The target is an IS200-like transposase domain-containing protein from the PVC group.

Target sequence: MSRKPRIEYRGAVYHVMNRGDRGGKTCKDKLDYELFLSAMDEVCERTGWRLHAYVLLPNHFHWLLETPEANLVLGMKWFLGAYSQRFNARHGQRGHVFQGRYKAVVIESDSGAYFETVSTFPVLARA

Starting nanobody, numbered sequentially along its chain: DVQLVESGGGLVQAGGSLRVSCAASGRIFSRYAIGWFRQAPGKEREFVAAILWSGGFTYYADSVKGRFTISRDSAKNTVYLQMNSLKPEDTAVYYCAASRGGVAIIGYADLPYNYWGQGTQVTVSS

Structure prediction before any mutation:
Amino acid sequence: MSRKPRIEYRGAVYHVMNRGDRGGKTCKDKLDYELFLSAMDEVCERTGWRLHAYVLLPNHFHWLLETPEANLVLGMKWFLGAYSQRFNARHGQRGHVFQGRYKAVVIESDSGAYFETVSTFPVLARA
Amino acid sequence: DVQLVESGGGLVQAGGSLRVSCAASGRIFSRYAIGWFRQAPGKEREFVAAILWSGGFTYYADSVKGRFTISRDSAKNTVYLQMNSLKPEDTAVYYCAASRGGVAIIGYADLPYNYWGQGTQVTVSS
Repeated sequence: MSRKPRIEYRGAVYHVMNRGDRGGKTCKDKLDYELFLSAMDEVCERTGWRLHAYVLLPNHFHWLLETPEANLVLGMKWFLGAYSQRFNARHGQRGHVFQGRYKAVVIESDSGAYFETVSTFPVLARA
Repeated sequence: DVQLVESGGGLVQAGGSLRVSCAASGRIFSRYAIGWFRQAPGKEREFVAAILWSGGFTYYADSVKGRFTISRDSAKNTVYLQMNSLKPEDTAVYYCAASRGGVAIIGYADLPYNYWGQGTQVTVSS
């Protein structure tokens, strides 16, 4: 069985996206967004990640992410696991919160590429 | 803790320019972003522009793109918003805010921004 290996290197910049399992919500209310943001803070502290920009949607998220160390896979595993556990505990639920394969596309590390990437992020309808 | 103080607001004629400043102090990490928001009477606070504290990325709301420029003076720990071609619709209290996790664009506009200034009034006369 084969699947594409993740591209990891020092200073890589990615467009990262994942979505809820079977289209489910990953953030149901304001407190879920606070938990999500807190987990993002924690993974950045643990990994040295730099989140340049992001959008959080009820059922998926988009990040413009820089990894000064080649630790995308390690950090993503921790983040998705930690948030899923906290989400499930809060809502009295079990099982997967996210679909099994997040997307991570390498982009050029310059402001033009960053702007182009962020311009593709979906805009939330309303709070 | 991050502390933010805005200055430079005032009255300006339509078509004119004005620069507002946000002086930042405290522990500011390179992953933080500084953003400008504005709130007109009777309206919700809206995102205007943001810049990474590191200086590597800027982002603008569509309504101000091409007219406003956000920049950072690292020596002064100050973020500027240069506002050109001002319209009466730009009249608002302008707030500086800091996000610990980069430039954030979400439906709860204030939520990702942990630190806020008190605001500076900008009035654009027709």

All structures and binding outcomes here are computed predictions, not measurements.

The first step applies G102D/Y108G to CDR3, where G102 grazes target L51, H52 and Y54, and Y108 rests on target K30 and Y33. The pair is predicted to impair binding severely. No reliable pose emerges; a charge beside the target strand or the loss of the aromatic ring could be responsible.

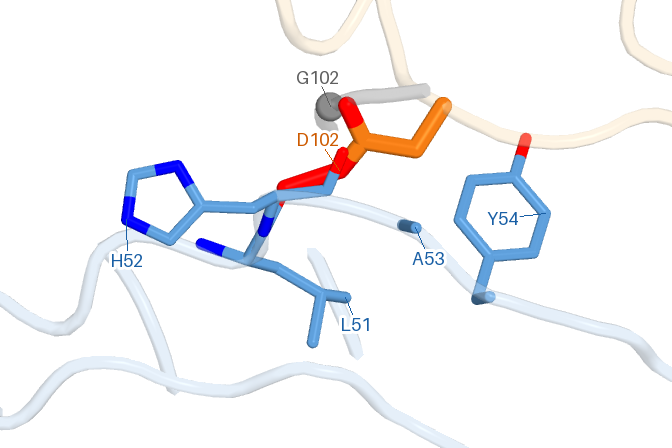
G102D near target L51, H52, A53 and Y54, with the old side chain gray, the new one orange and target residues blue. In every panel, a dashed line is a polar contact in that particular model; some don't hold up in repeat predictions, and the text doesn't count them.

S99I alters a CDR3 serine that brushes target Y54. The predicted effect is strongly negative. The complex cannot be modelled with confidence, perhaps because a larger, branched residue disturbs the loop's base.

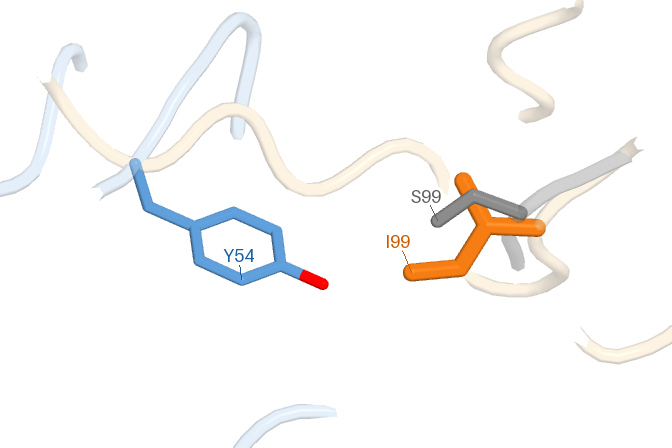
S99I beside target Y54, overlaid on the baseline pose.

Y32P/Y113D replaces tyrosines in CDR1 and CDR3, neither in steady contact with the target. The variant is a far poorer predicted binder, with no dependable pose. Direct contacts do not explain this, although either ring might support the loops.

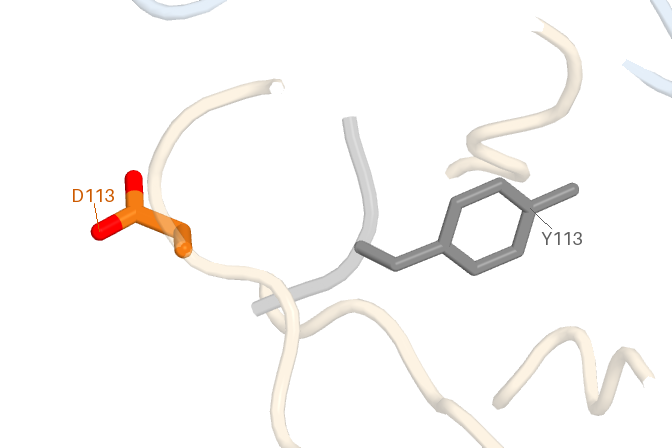
Y113D overlaid on the baseline pose, with no target residue close enough to draw.

In G101W/V103I, both positions lie in CDR3. G101 skims target L51 and Y54, while V103 forms backbone hydrogen bonds with target H52 and Y54 and packs against A53. This step is predicted to improve binding and becomes the baseline. W101 lies against target D41, C44 and E45 and hydrogen-bonds to D41, I103 keeps the valine's contacts, and G102 gains a backbone bond to target L51. Binder F57 and L111 lose some packing. The indole's added surface and hydrogen bond plausibly help, but neither substitution is tested alone.

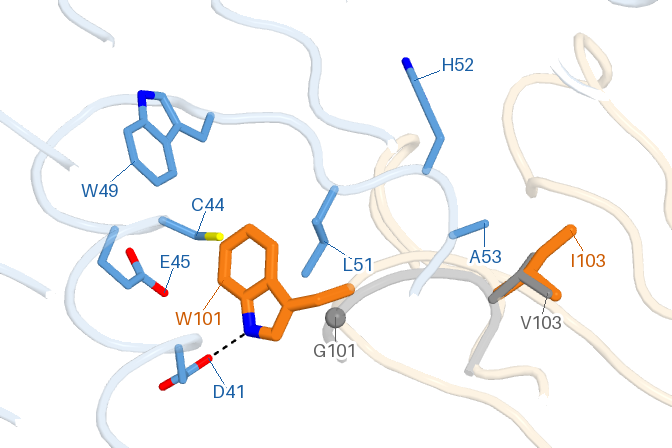
G101W/V103I among target D41, C44, E45, L51, H52 and A53.

Next, L52G/Y108R changes a CDR2 leucine that packs against target H52 and the CDR3 tyrosine lying on target Y33. It is predicted to be highly damaging. No credible pose remains. Glycine may loosen CDR2, or arginine may be repelled by nearby target K30.

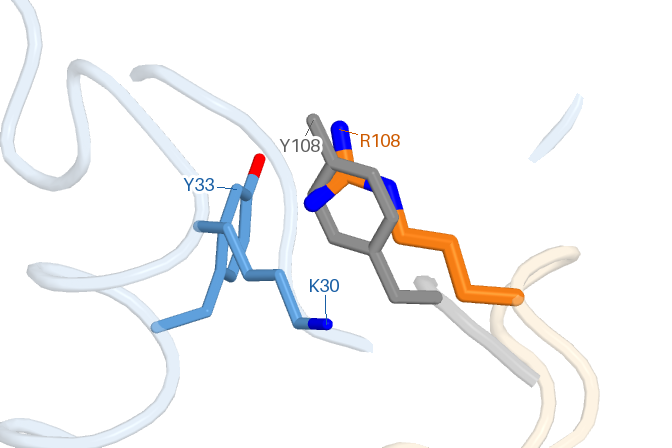
Y108R near target K30 and Y33.

F57L/G102P involves the CDR2 ring that contacts target Y114, F115 and V118, and the glycine bonded to the backbone of target L51. The predicted effect is sharply negative, and the model finds no convincing arrangement. Proline lacks a backbone NH and restricts the loop, while leucine offers less surface than phenylalanine; either could matter.

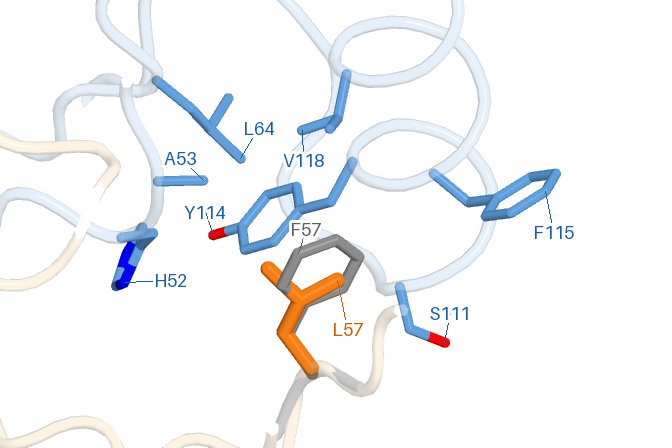
F57L near target Y114, F115 and V118, overlaid on the baseline pose.

I28T changes a CDR1 residue with no lasting target contact. It is predicted to impair binding. T28 also stays clear of the target, and binder L111 and P112 actually gain packing, so the contacts leave the decline unexplained.

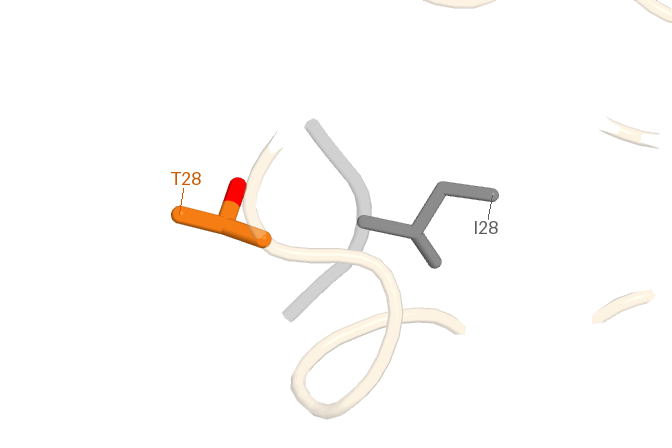
I28T with the earlier binder overlaid on the new pose and no target residue close enough to draw.

G55L adds a side chain at a CDR2 position that does not steadily touch the target. It is predicted to be tolerated, with no real gain, and is not kept. L55 reaches target Y114 and L111 regains packing, but F57 loses Y114, and binder Y59 and I106 each lose a contact. These changes may cancel.

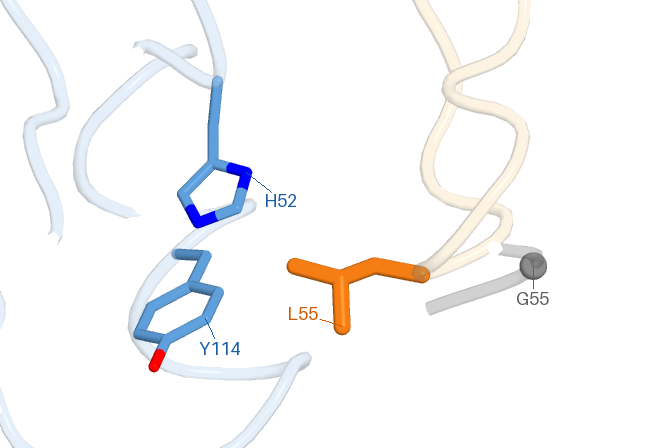
G55L beside target H52 and Y114.

I106W enlarges a CDR3 residue that sits against target V55, V123 and L124. The result is a much poorer predicted binder. No trustworthy pose is found, suggesting that this hydrophobic site cannot accommodate an indole.

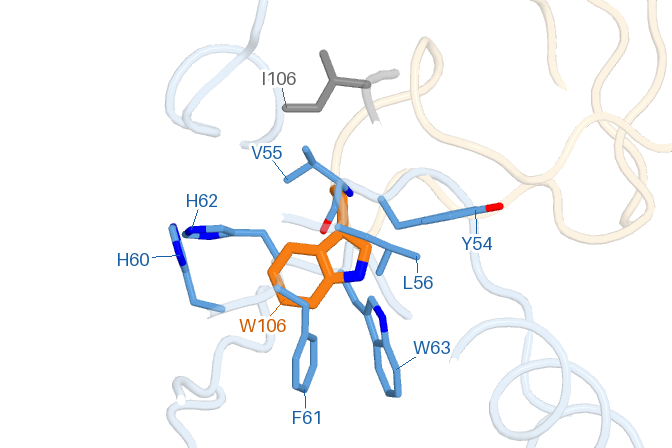
I106W near target Y54, V55, L56 and W63, overlaid on the baseline pose.

I103N alters the CDR3 residue that pairs with the backbone of target H52 and Y54 and covers A53. It is predicted to impair binding heavily, leaving the pose uncertain. Asparagine could in principle make the same backbone bonds, so the likely problem is a polar amide where nonpolar packing is needed.

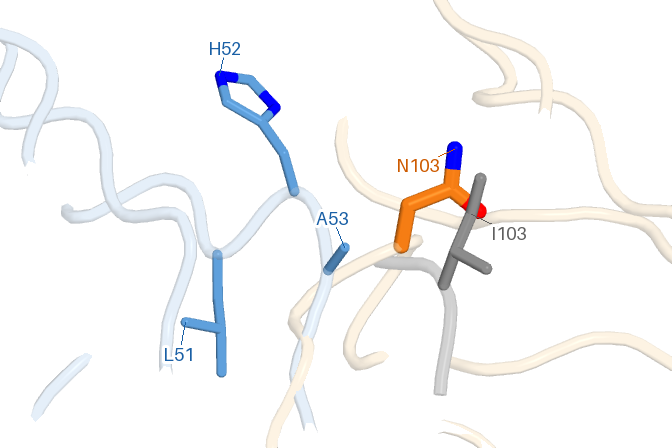
I103N near target L51, H52 and A53, overlaid on the baseline pose.

S99R/R100H changes the CDR3 serine at the edge of target Y54 and the arginine that forms a salt bridge with target D41. The predicted effect is strongly negative, and no pose is well supported. Bulk at position 99 may again be harmful, and the shorter, mostly neutral histidine is unlikely to preserve the bridge.

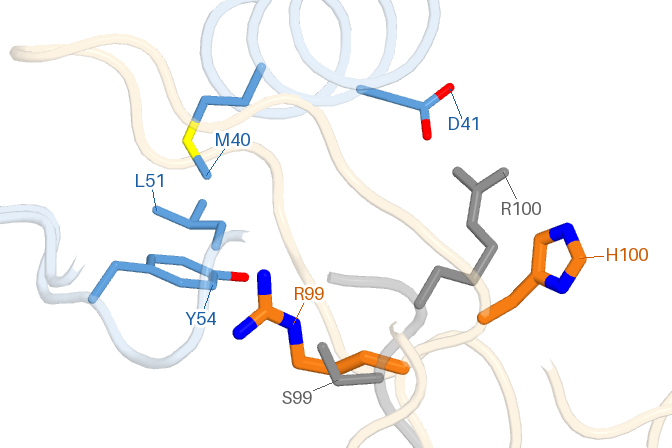
S99R/R100H near target M40, D41, L51 and Y54, overlaid on the baseline pose.

F57Q/A104V replaces the CDR2 ring on target Y114, F115 and V118 and the CDR3 alanine against target Y54. The combination is predicted to be very damaging. The pose shifts, Q57 retains only F115, and V104 merely grazes target Y54 and V55. Binder L52, I103 and I106 also lose packing. Glutamine may suit the hydrophobic patch poorly, or valine may push CDR3 off the strand.

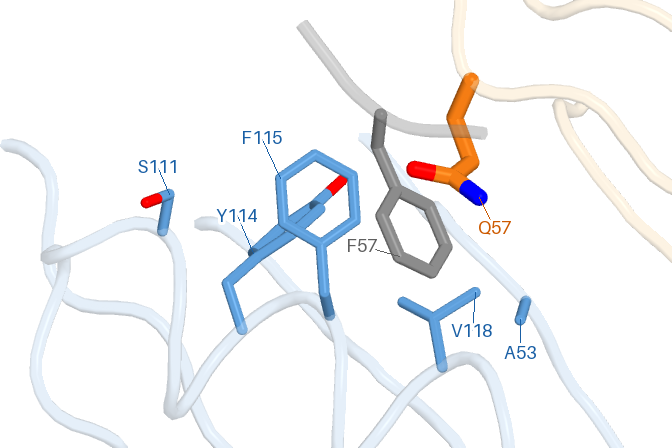
F57Q near target A53, Y114, F115 and V118.

L52S shortens the CDR2 side chain resting on target H52. It is predicted to be advantageous and joins the baseline. S52 only brushes the histidine, but in a shifted pose F57 packs against target H52 and L64, and I105 adds a backbone bond to target L56. Binder Y59 and I106 each give up a contact. The smaller residue probably lets its neighbours settle more closely.

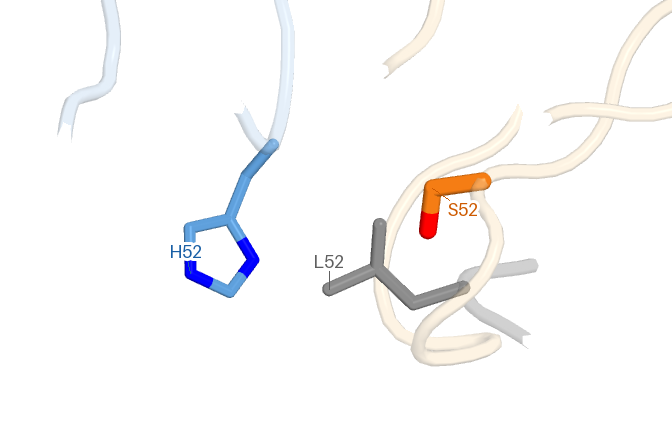
L52S beside target H52.

G56D/Y108F combines a change at a CDR2 glycine lacking steady target contact with removal of the hydroxyl from the CDR3 tyrosine on target K30 and Y33. The variant is a far poorer predicted binder and has no reliable pose. The CDR2 turn may need glycine, or the hydroxyl may matter; the step does not separate these possibilities.

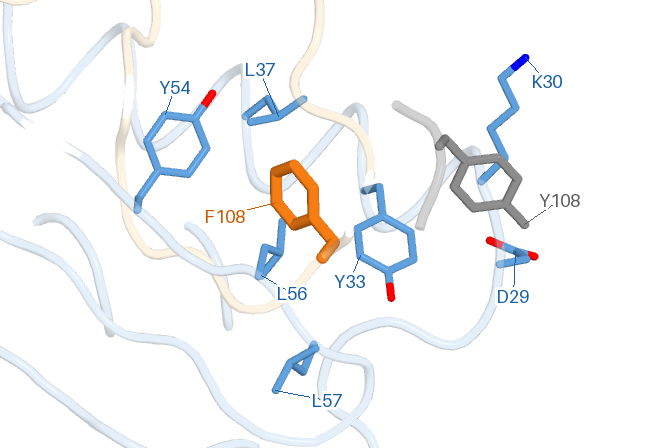
Y108F near target D29, K30, Y33 and L37, overlaid on the baseline pose.

P112G replaces a CDR3 proline that lightly touches target L37 and Y54. It is predicted to improve binding greatly and is carried forward. G112 itself only skims Y54, but the pose shifts so that I106 packs against target Y33 and D110 forms a salt bridge with target K30. The bond from G102 to target L51 and the packing of L111 on target L37 are lost. Removing the ring probably gives the loop room and freedom to fit the target helix.

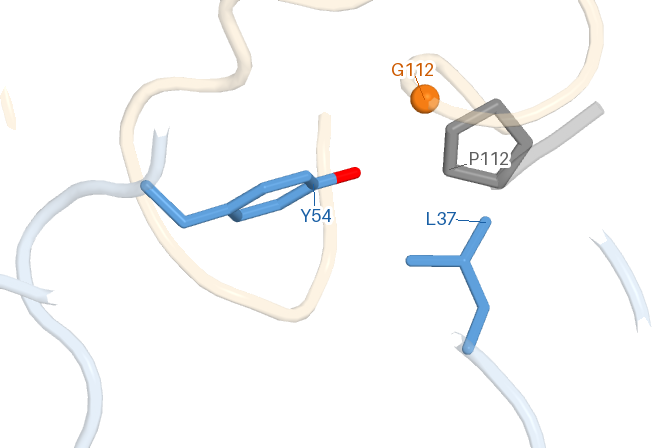
P112G beside target L37 and Y54.

I103M/G112L changes the CDR3 isoleucine on target H52, A53 and Y54 and the glycine just touching Y54. The predicted effect is markedly negative. M103 keeps the same contacts, L112 packs against target L37 and Y54, and binder Y59 and I105 gain packing. However, I105 loses its backbone bond to target L56, and I106 leaves target Y33 and L56. Bulk at 112 may displace the loop, although methionine could also contribute.

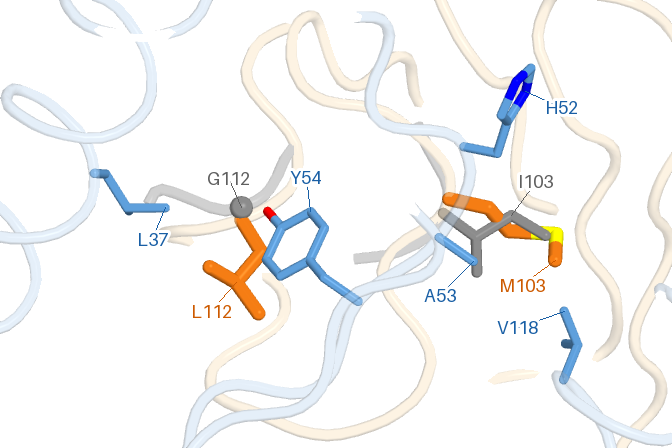
I103M/G112L near target L37, H52, A53 and Y54.

Y59F removes the hydroxyl from a CDR2 residue at the fringe of target S119 and V123. It is predicted to be neutral and is not adopted. F59 packs against target A53, F115 and L124, so these extra contacts apparently bring no net benefit.

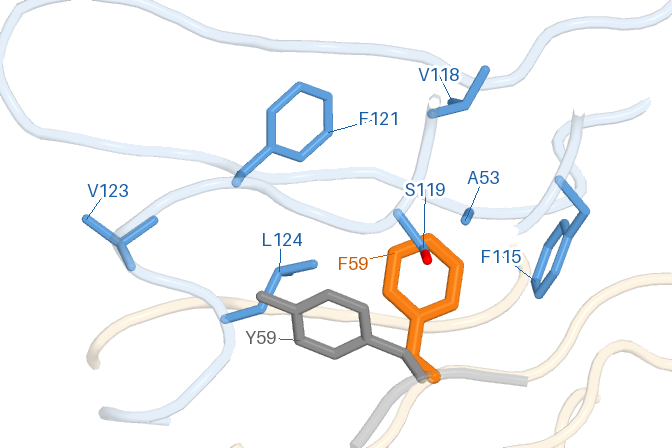
Y59F near target A53, F115, S119, V123 and L124.

W53Q replaces a CDR2 tryptophan that lies against target R50 and H52 and hydrogen-bonds to the backbone of target L51. The substitution is predicted to be tolerated, and the baseline stays unchanged. Q53 loses the packing but keeps the hydrogen bond, suggesting that the large ring is dispensable.

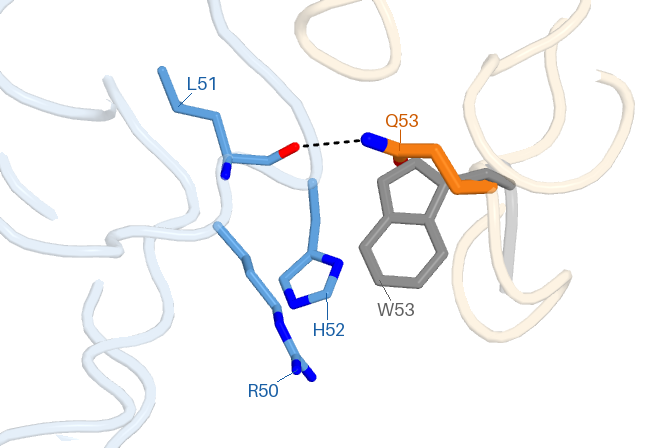
W53Q beside target R50, L51 and H52.

The best design carries L52S/G101W/V103I/P112G. It has a confidently modelled interface and is a far better predicted binder than the starting nanobody.

Final sequence: DVQLVESGGGLVQAGGSLRVSCAASGRIFSRYAIGWFRQAPGKEREFVAAISWSGGFTYYADSVKGRFTISRDSAKNTVYLQMNSLKPEDTAVYYCAASRWGIAIIGYADLGYNYWGQGTQVTVSS

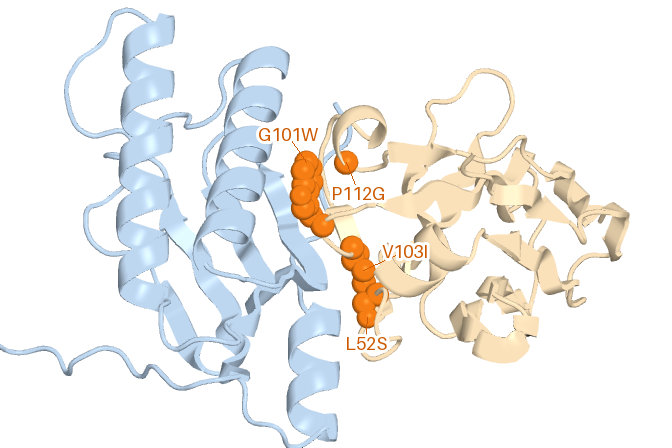
The final complex, with the target pale blue, the binder pale orange and side chains that differ from the start shown as orange spheres.

Overall, the predictions favor a CDR3 that pairs with the target strand, with binder positions 103 and 105 making backbone bonds to target H52, Y54 and L56. Side chains along this stretch are best nonpolar and modest in size, as in I103, A104, I105 and I106. The adjoining target helix is met by W101 on L37, M40 and D41, by Y108 and L111 around K30 and Y33, and by the acidic D110 opposite K30. In CDR2, F57 covers target H52, L64, Y114 and V118, while position 53 accepts either tested hydrogen-bond donor. Serine at 52 and glycine at 112 are favored, apparently because they let other residues fit.

The clearest substitutions to avoid are isoleucine at 99, asparagine at 103, tryptophan at 106 and, less severely, threonine at 28. Replacing F57, G102 or Y108 also looks risky, although each is changed only alongside another residue. Extra hydrophobic contacts at 55 or 59 bring no predicted gain.